An ankyrin repeat domain-containing protein from Nocardia posed a problem of mixed chemistry. Its site, built largely from loops, set aromatic rings and small aliphatic groups among charges and exposed backbone. A binder had to cover the nonpolar patches without stranding the polar groups.

Target sequence: MAVVRGDADEVRRAHEAGVDLASVTTPAEWPPLCAAAYSGSPECVQLLLRAGARVDVRMGPQAGSSGGKTPRELAAMHVTDGTAEILRLLAQ

Starting design, a 92-residue minibinder: SDEEQAQIILDYFIRMEKAHDRGDKKEARRLHLEMFKEVREFFKRNGHDIPEGSPQFKRARRRILLALGKAYGAGKVLSAEEMVEILKSALQ

In silico complex, binder last:
Amino acid sequence: MAVVRGDADEVRRAHEAGVDLASVTTPAEWPPLCAAAYSGSPECVQLLLRAGARVDVRMGPQAGSSGGKTPRELAAMHVTDGTAEILRLLAQ
Amino acid sequence: SDEEQAQIILDYFIRMEKAHDRGDKKEARRLHLEMFKEVREFFKRNGHDIPEGSPQFKRARRRILLALGKAYGAGKVLSAEEMVEILKSALQ
Repeated sequence: MAVVRGDADEVRRAHEAGVDLASVTTPAEWPPLCAAAYSGSPECVQLLLRAGARVDVRMGPQAGSSGGKTPRELAAMHVTDGTAEILRLLAQ
Repeated sequence: SDEEQAQIILDYFIRMEKAHDRGDKKEARRLHLEMFKEVREFFKRNGHDIPEGSPQFKRARRRILLALGKAYGAGKVLSAEEMVEILKSALQ
């Protein structure tokens, strides 16, 4: 299921369909909040936090340079014009 | 060709991931910027003159980063043809 691609509409549709966006996923899947932070989408981060996503989730160890990282650490990997907003949202 | 440009872009991404692995944030940032300059040139060559600051480009960037991050983390070796598909689908 490709529920999170950094697209707020996909996140919203999954939430409306009853998908538990707050759950920690298996190591083979990216936790949704990690995906949103990595790809640099403040809107997706905000939607996921409002749906109850935990900020302390971590990538599984087999994720290349992203392995073991929190959403905050992932957001810092690709500094964009959305990074500051993402970091503020994750600090709440 | 599309495949040649796509391979250049993929090579930038792999180099960026390796820079992250060794903690070289300055080089990772440089490679990120160069990668997306090439992505813009790929789009222009394919009939889409989309400025890097535009909402359309930012959405494509998020989609590209997430697709590549997931493939690389899973240990998948993308072909140039697969990379072309990722680039072209990012605009949809």

All structures and outcomes here were predicted by computer, and none was tested experimentally. Every mutation was made in the binder, on the best design so far, called the parent sequence.

## Mutant 1

p.Met16Gln/p.Leu66Arg replaced a first-helix methionine resting on target His78 and a third-helix leucine lying against target Arg5, Trp30 and Ala35. The mutant was predicted to hold the target far more loosely than the parent sequence. No reliable complex emerged. Both nonpolar contacts had turned polar, and Arg66 may have repelled target Arg5.

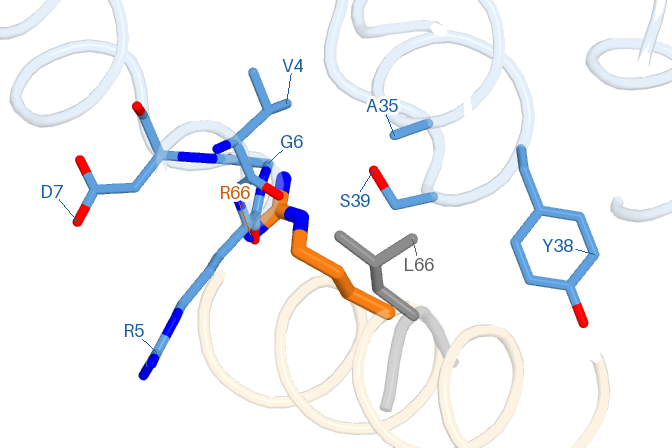
p.Leu66Arg overlaid on the parent pose near target Arg5 and Ala35, with the old side chain gray, the new one orange and target residues blue. Throughout, dashed lines are the polar contacts of just the one model drawn; the description keeps to bonds found in a majority of the models.

## Mutant 2

p.Leu66Val/p.Lys70Gly altered two residues that touched target Trp30. The mutant was a much weaker predicted hit, with an uncertain placement. Valine reaches less far than leucine and glycine has no side chain, so the indole probably lost cover.

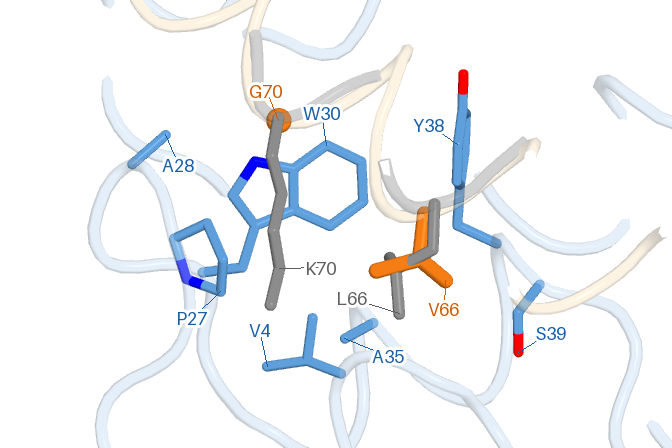
p.Leu66Val/p.Lys70Gly near target Trp30 and Ala35.

## Mutant 3

p.Gly69Val/p.Lys70Met changed a third-helix glycine that grazed target Trp30 and Tyr38, and the adjacent lysine on Trp30. The pair produced far weaker modelled binding, without a dependable geometry. Valine may have crowded the rings, or the lysine's charge may have mattered.

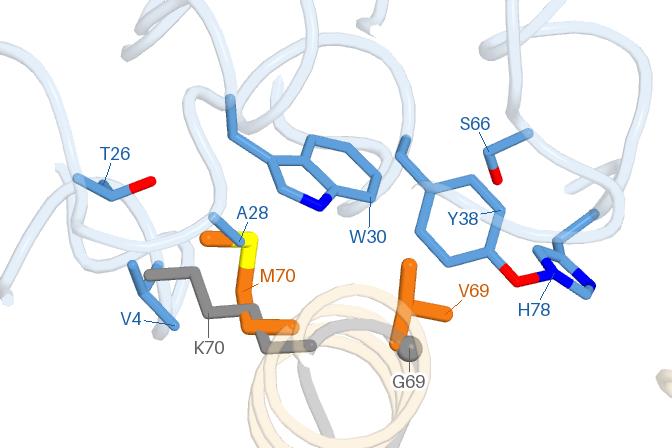
p.Gly69Val/p.Lys70Met near target Trp30 and Tyr38.

## Mutant 4

Under p.Arg62Tyr/p.Lys70Gln, which replaced the third-helix arginine lying along target Ser39, Gly40 and Ser41 and the lysine on Trp30, predicted affinity fell steeply. The docking was unresolved. A rigid ring perhaps suited this polar turn poorly, while glutamine offered the indole a shorter, uncharged chain.

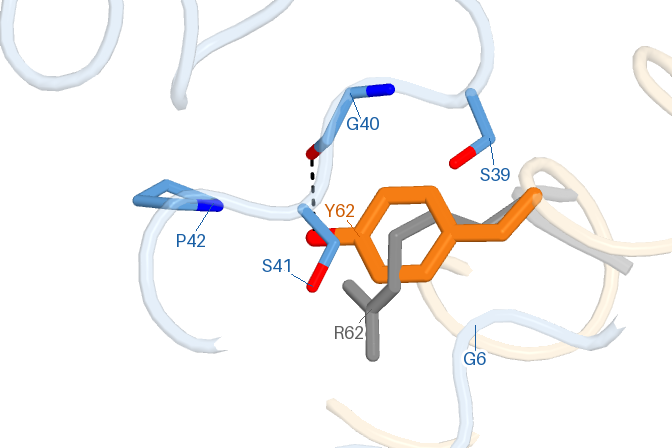
p.Arg62Tyr near target Ser39, Gly40 and Ser41.

## Mutant 5

p.Arg62Ala/p.Leu66Val shortened the residues facing the target's Ser39 turn and its Arg5, Trp30 and Ala35 patch. The binder was expected to grip more loosely, though the decline was less severe than the earlier ones. Its position remained doubtful, and lost packing at either site could have been responsible.

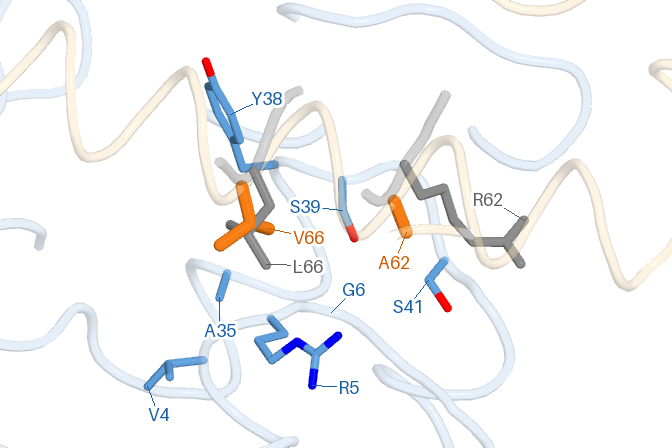
p.Arg62Ala/p.Leu66Val near target Arg5, Ala35 and Ser39.

## Mutant 6

p.Arg62Leu/p.Gly69Ile put branched hydrocarbons in place of the arginine on target Ser39 to Ser41 and the glycine beside Trp30 and Tyr38. This was a far weaker computed hit, with no settled orientation. Leucine could not hydrogen-bond to the turn, and isoleucine may have lacked room.

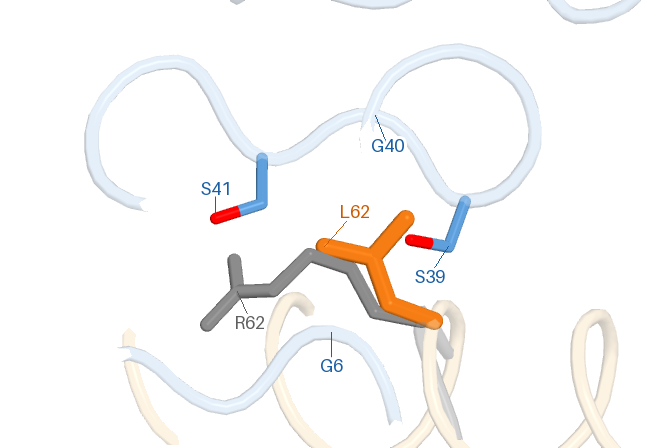
p.Arg62Leu overlaid on the parent pose near target Ser39 and Ser41.

## Mutant 7

p.His20Tyr/p.Arg62Asn replaced a first-helix histidine that touched target Met77 and hydrogen-bonded to its backbone, along with the arginine on the Ser39 turn. Predicted binding was essentially unaltered.

Tyr20 still lay against Met77 but lacked the hydrogen bond, Asn62 reached only Ser39, and binder Asp21 stopped packing against target Ser65. In apparent compensation, binder Glu17 hydrogen-bonded to target His78, while binder Arg61 met target Thr80 and formed a salt bridge with Asp81. Arginine was thus not indispensable at 62, but the parent sequence was retained.

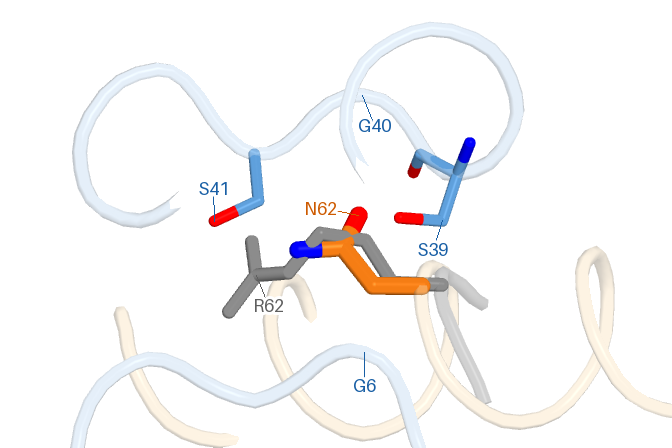
p.Arg62Asn near target Ser39, Gly40 and Ser41.

## Mutant 8

p.Arg62Tyr/p.Arg63Asn removed neighbouring arginines, one on the target's Ser39 turn and one salt-bridged to its Asp7. Computed affinity dropped sharply, and no trustworthy arrangement was found. Neutral asparagine could not sustain the ion pair, although tyrosine may also have contributed.

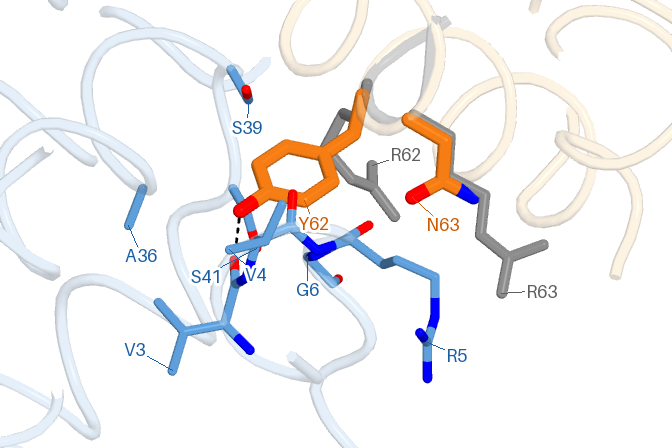
p.Arg62Tyr/p.Arg63Asn near target Arg5, Ser39 and Ser41.

## Mutant 9

p.Arg29Lys/p.Leu65Ile changed a second-helix arginine that touched target Val79 and hydrogen-bonded to its backbone, and a third-helix leucine on target His78. The mutant was predicted to hold on about as tightly as the parent sequence.

Lys29 made no lasting contact, whereas Ile65 touched target Tyr38 and Ser39 as well as His78. Broader packing plausibly offset the lost bond. Neither mutation was carried forward.

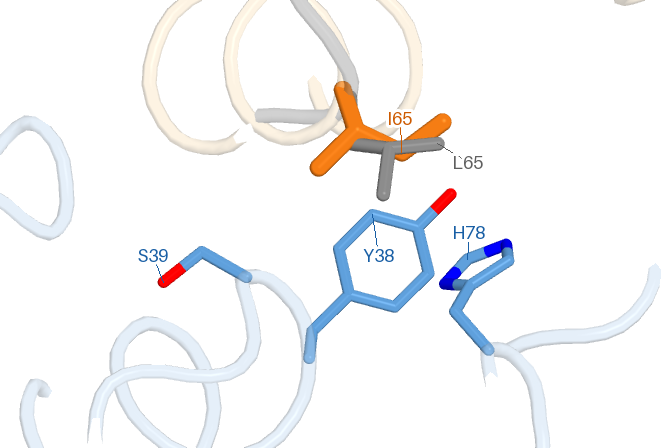
p.Leu65Ile near target Tyr38, Ser39 and His78.

## Mutant 10

p.Phe13Leu/p.Leu66Lys altered a first-helix ring that brushed target Tyr38 and the leucine on Arg5, Trp30 and Ala35. The result was a much weaker predicted hit that could not be placed with certainty. Lysine, like arginine before it, probably brought unwelcome charge near target Arg5.

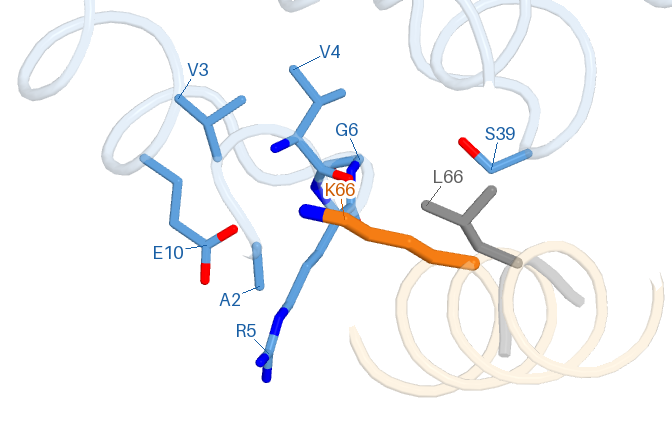
p.Leu66Lys overlaid on the parent pose near target Val4 and Arg5.

## Mutant 11

p.Leu66Asp/p.Gly69Leu changed the leucine and glycine that bordered target Trp30. They produced far weaker modelled binding and no credible complex. A negative charge had not rescued position 66, suggesting a need for nonpolar bulk, though crowding by Leu69 could also explain the loss.

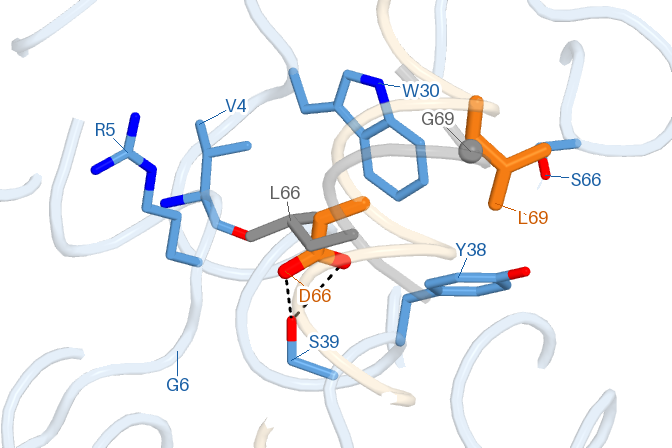
p.Leu66Asp/p.Gly69Leu near target Arg5, Trp30 and Tyr38.

## Mutant 12

Under p.Phe13Glu/p.His32Asn, which removed the ring near target Tyr38 and a second-helix histidine resting on target His78, expected affinity declined greatly. The binding mode was indeterminate. Asparagine offered less surface than a ring, and glutamate may have disturbed the binder's own packing.

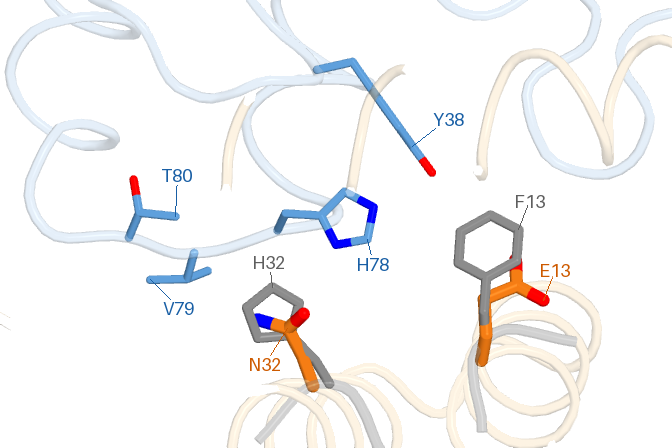
p.Phe13Glu/p.His32Asn near target Tyr38 and His78.

## Mutant 13

p.Leu65Ala/p.Leu66Arg replaced the leucines on target His78 and on the Trp30 patch. The predicted hold was far looser, and the interface ill defined. Alanine was probably too short to cover His78, while arginine again put charge at a hydrophobic contact.

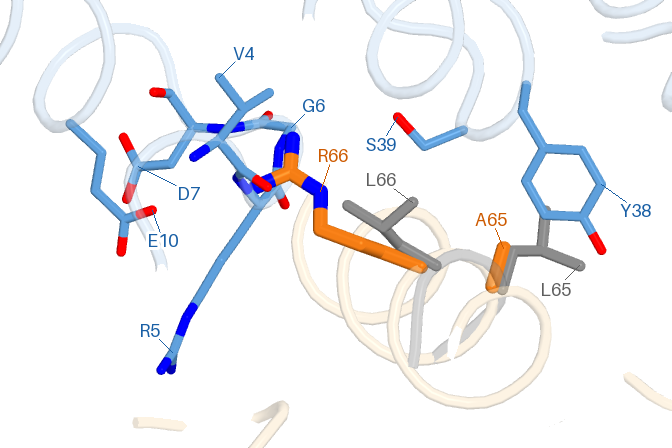
p.Leu65Ala/p.Leu66Arg overlaid on the parent pose near target Arg5 and Tyr38.

## Mutant 14

p.Arg62Gly/p.Leu65Glu changed the residues on the target's Ser39 turn and His78. This was a far weaker computed hit, with no convincing fit. Glycine may have loosened the helix, and glutamate would have been costly to bury where leucine and isoleucine had fitted.

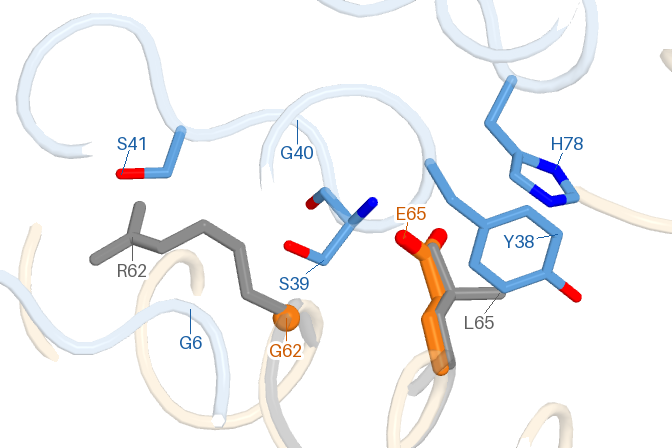
p.Arg62Gly/p.Leu65Glu near target Ser39 and His78.

## Mutant 15

p.Asp21Glu/p.Ile50Val lengthened a first-helix aspartate that touched target Ser65 and hydrogen-bonded to its backbone, and trimmed a loop isoleucine with no regular target contact. The pair produced tighter predicted binding and became the parent sequence.

Glu21 lay against target Gly64 and Ser65 without the hydrogen bond, and Val50 stayed clear of the target. Binder Glu17 gave up its bond to target Tyr38 and gained one to the Ser65 backbone. Binder His20 now touched Ser65, and binder Arg61 reached target Thr80. The gain may have come from this resettling, but neither mutation could be credited alone.

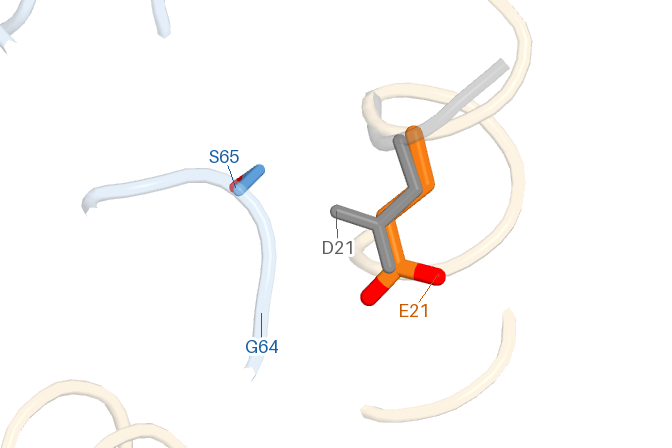
p.Asp21Glu near target Gly64 and Ser65.

## Mutant 16

p.Arg29Gln/p.His32Phe altered the second-helix residues on target Val79 and His78. Predicted affinity moved upward from that of the new parent sequence, and both mutations were kept.

Gln29 preserved the packing and backbone hydrogen bond at Val79 that lysine had lost. Phe32 covered target Thr80 as well as His78, although binder Glu21 left target Gly64 and Ser65. A larger nonpolar ring beside a neutral hydrogen-bond donor plausibly suited this loop, but their effects were not separated.

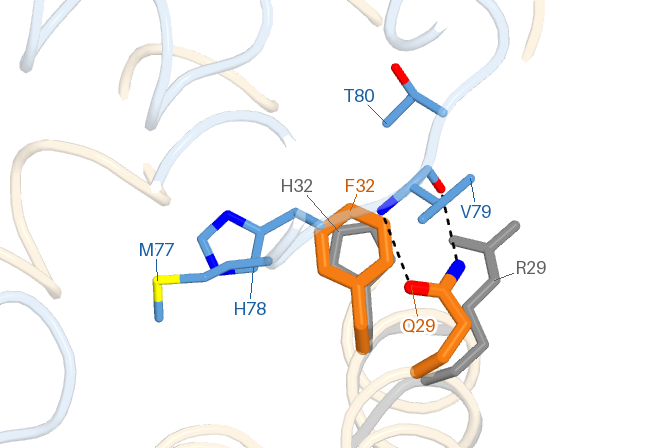
p.Arg29Gln/p.His32Phe near target His78, Val79 and Thr80.

## Mutant 17

p.Phe13Ile/p.Gly69Met replaced the ring skimming target Tyr38 and the glycine that now grazed Trp30, Tyr38 and Gln62. The mutant was predicted to hold on far more loosely and had no reliable orientation, so the parent sequence stood. Even flexible methionine may have been too large here, though the lost ring could also have mattered.

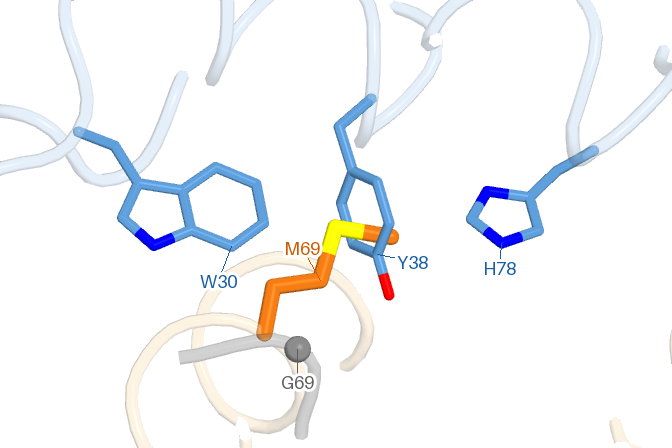
p.Gly69Met overlaid on the parent pose near target Trp30, Tyr38 and His78.

## What the site favored

Mutant 16 was the best design, carrying p.Asp21Glu/p.Arg29Gln/p.His32Phe/p.Ile50Val. Its interface was modelled with confidence, and its predicted binding far exceeded that of the starting design.

Final sequence: SDEEQAQIILDYFIRMEKAHERGDKKEAQRLFLEMFKEVREFFKRNGHDVPEGSPQFKRARRRILLALGKAYGAGKVLSAEEMVEILKSALQ

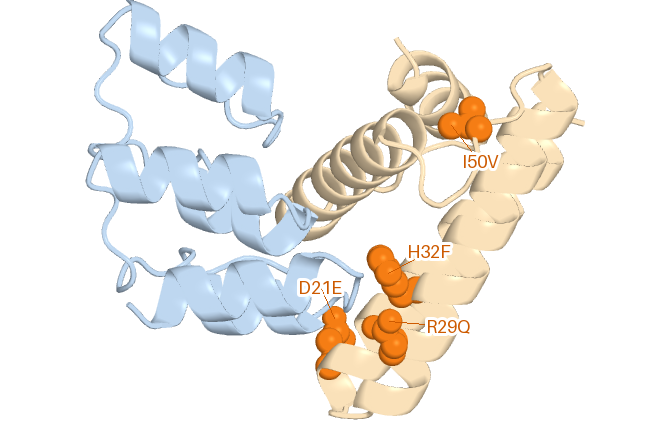
The final complex, with the target pale blue, the binder pale orange and side chains that differ from the start as orange spheres.

The predictions favored nonpolar cover for two target rings: binder Met16, Phe32 and Leu65 (or isoleucine) around His78, and binder Leu66 and the long chain of Lys70 against Trp30. Around these, binder Glu17, His20 and Gln29 hydrogen-bonded to the target backbone at Ser65, Met77 and Val79. Binder Lys58 and Arg63 paired with target Asp81 and Asp7, although Arg63 also sat near the like charge of Arg5. The target's Ser39 turn appeared to prefer a polar residue, arginine or asparagine, at binder position 62.

Because mutations always came in pairs, the cautions remained inferences. The predictions argued against charging or shortening binder Leu65 and Leu66, replacing Lys70, and removing the rings at 13 and 32. They also disfavored bulk at Gly69, where the binder's helix probably needed room to approach the target.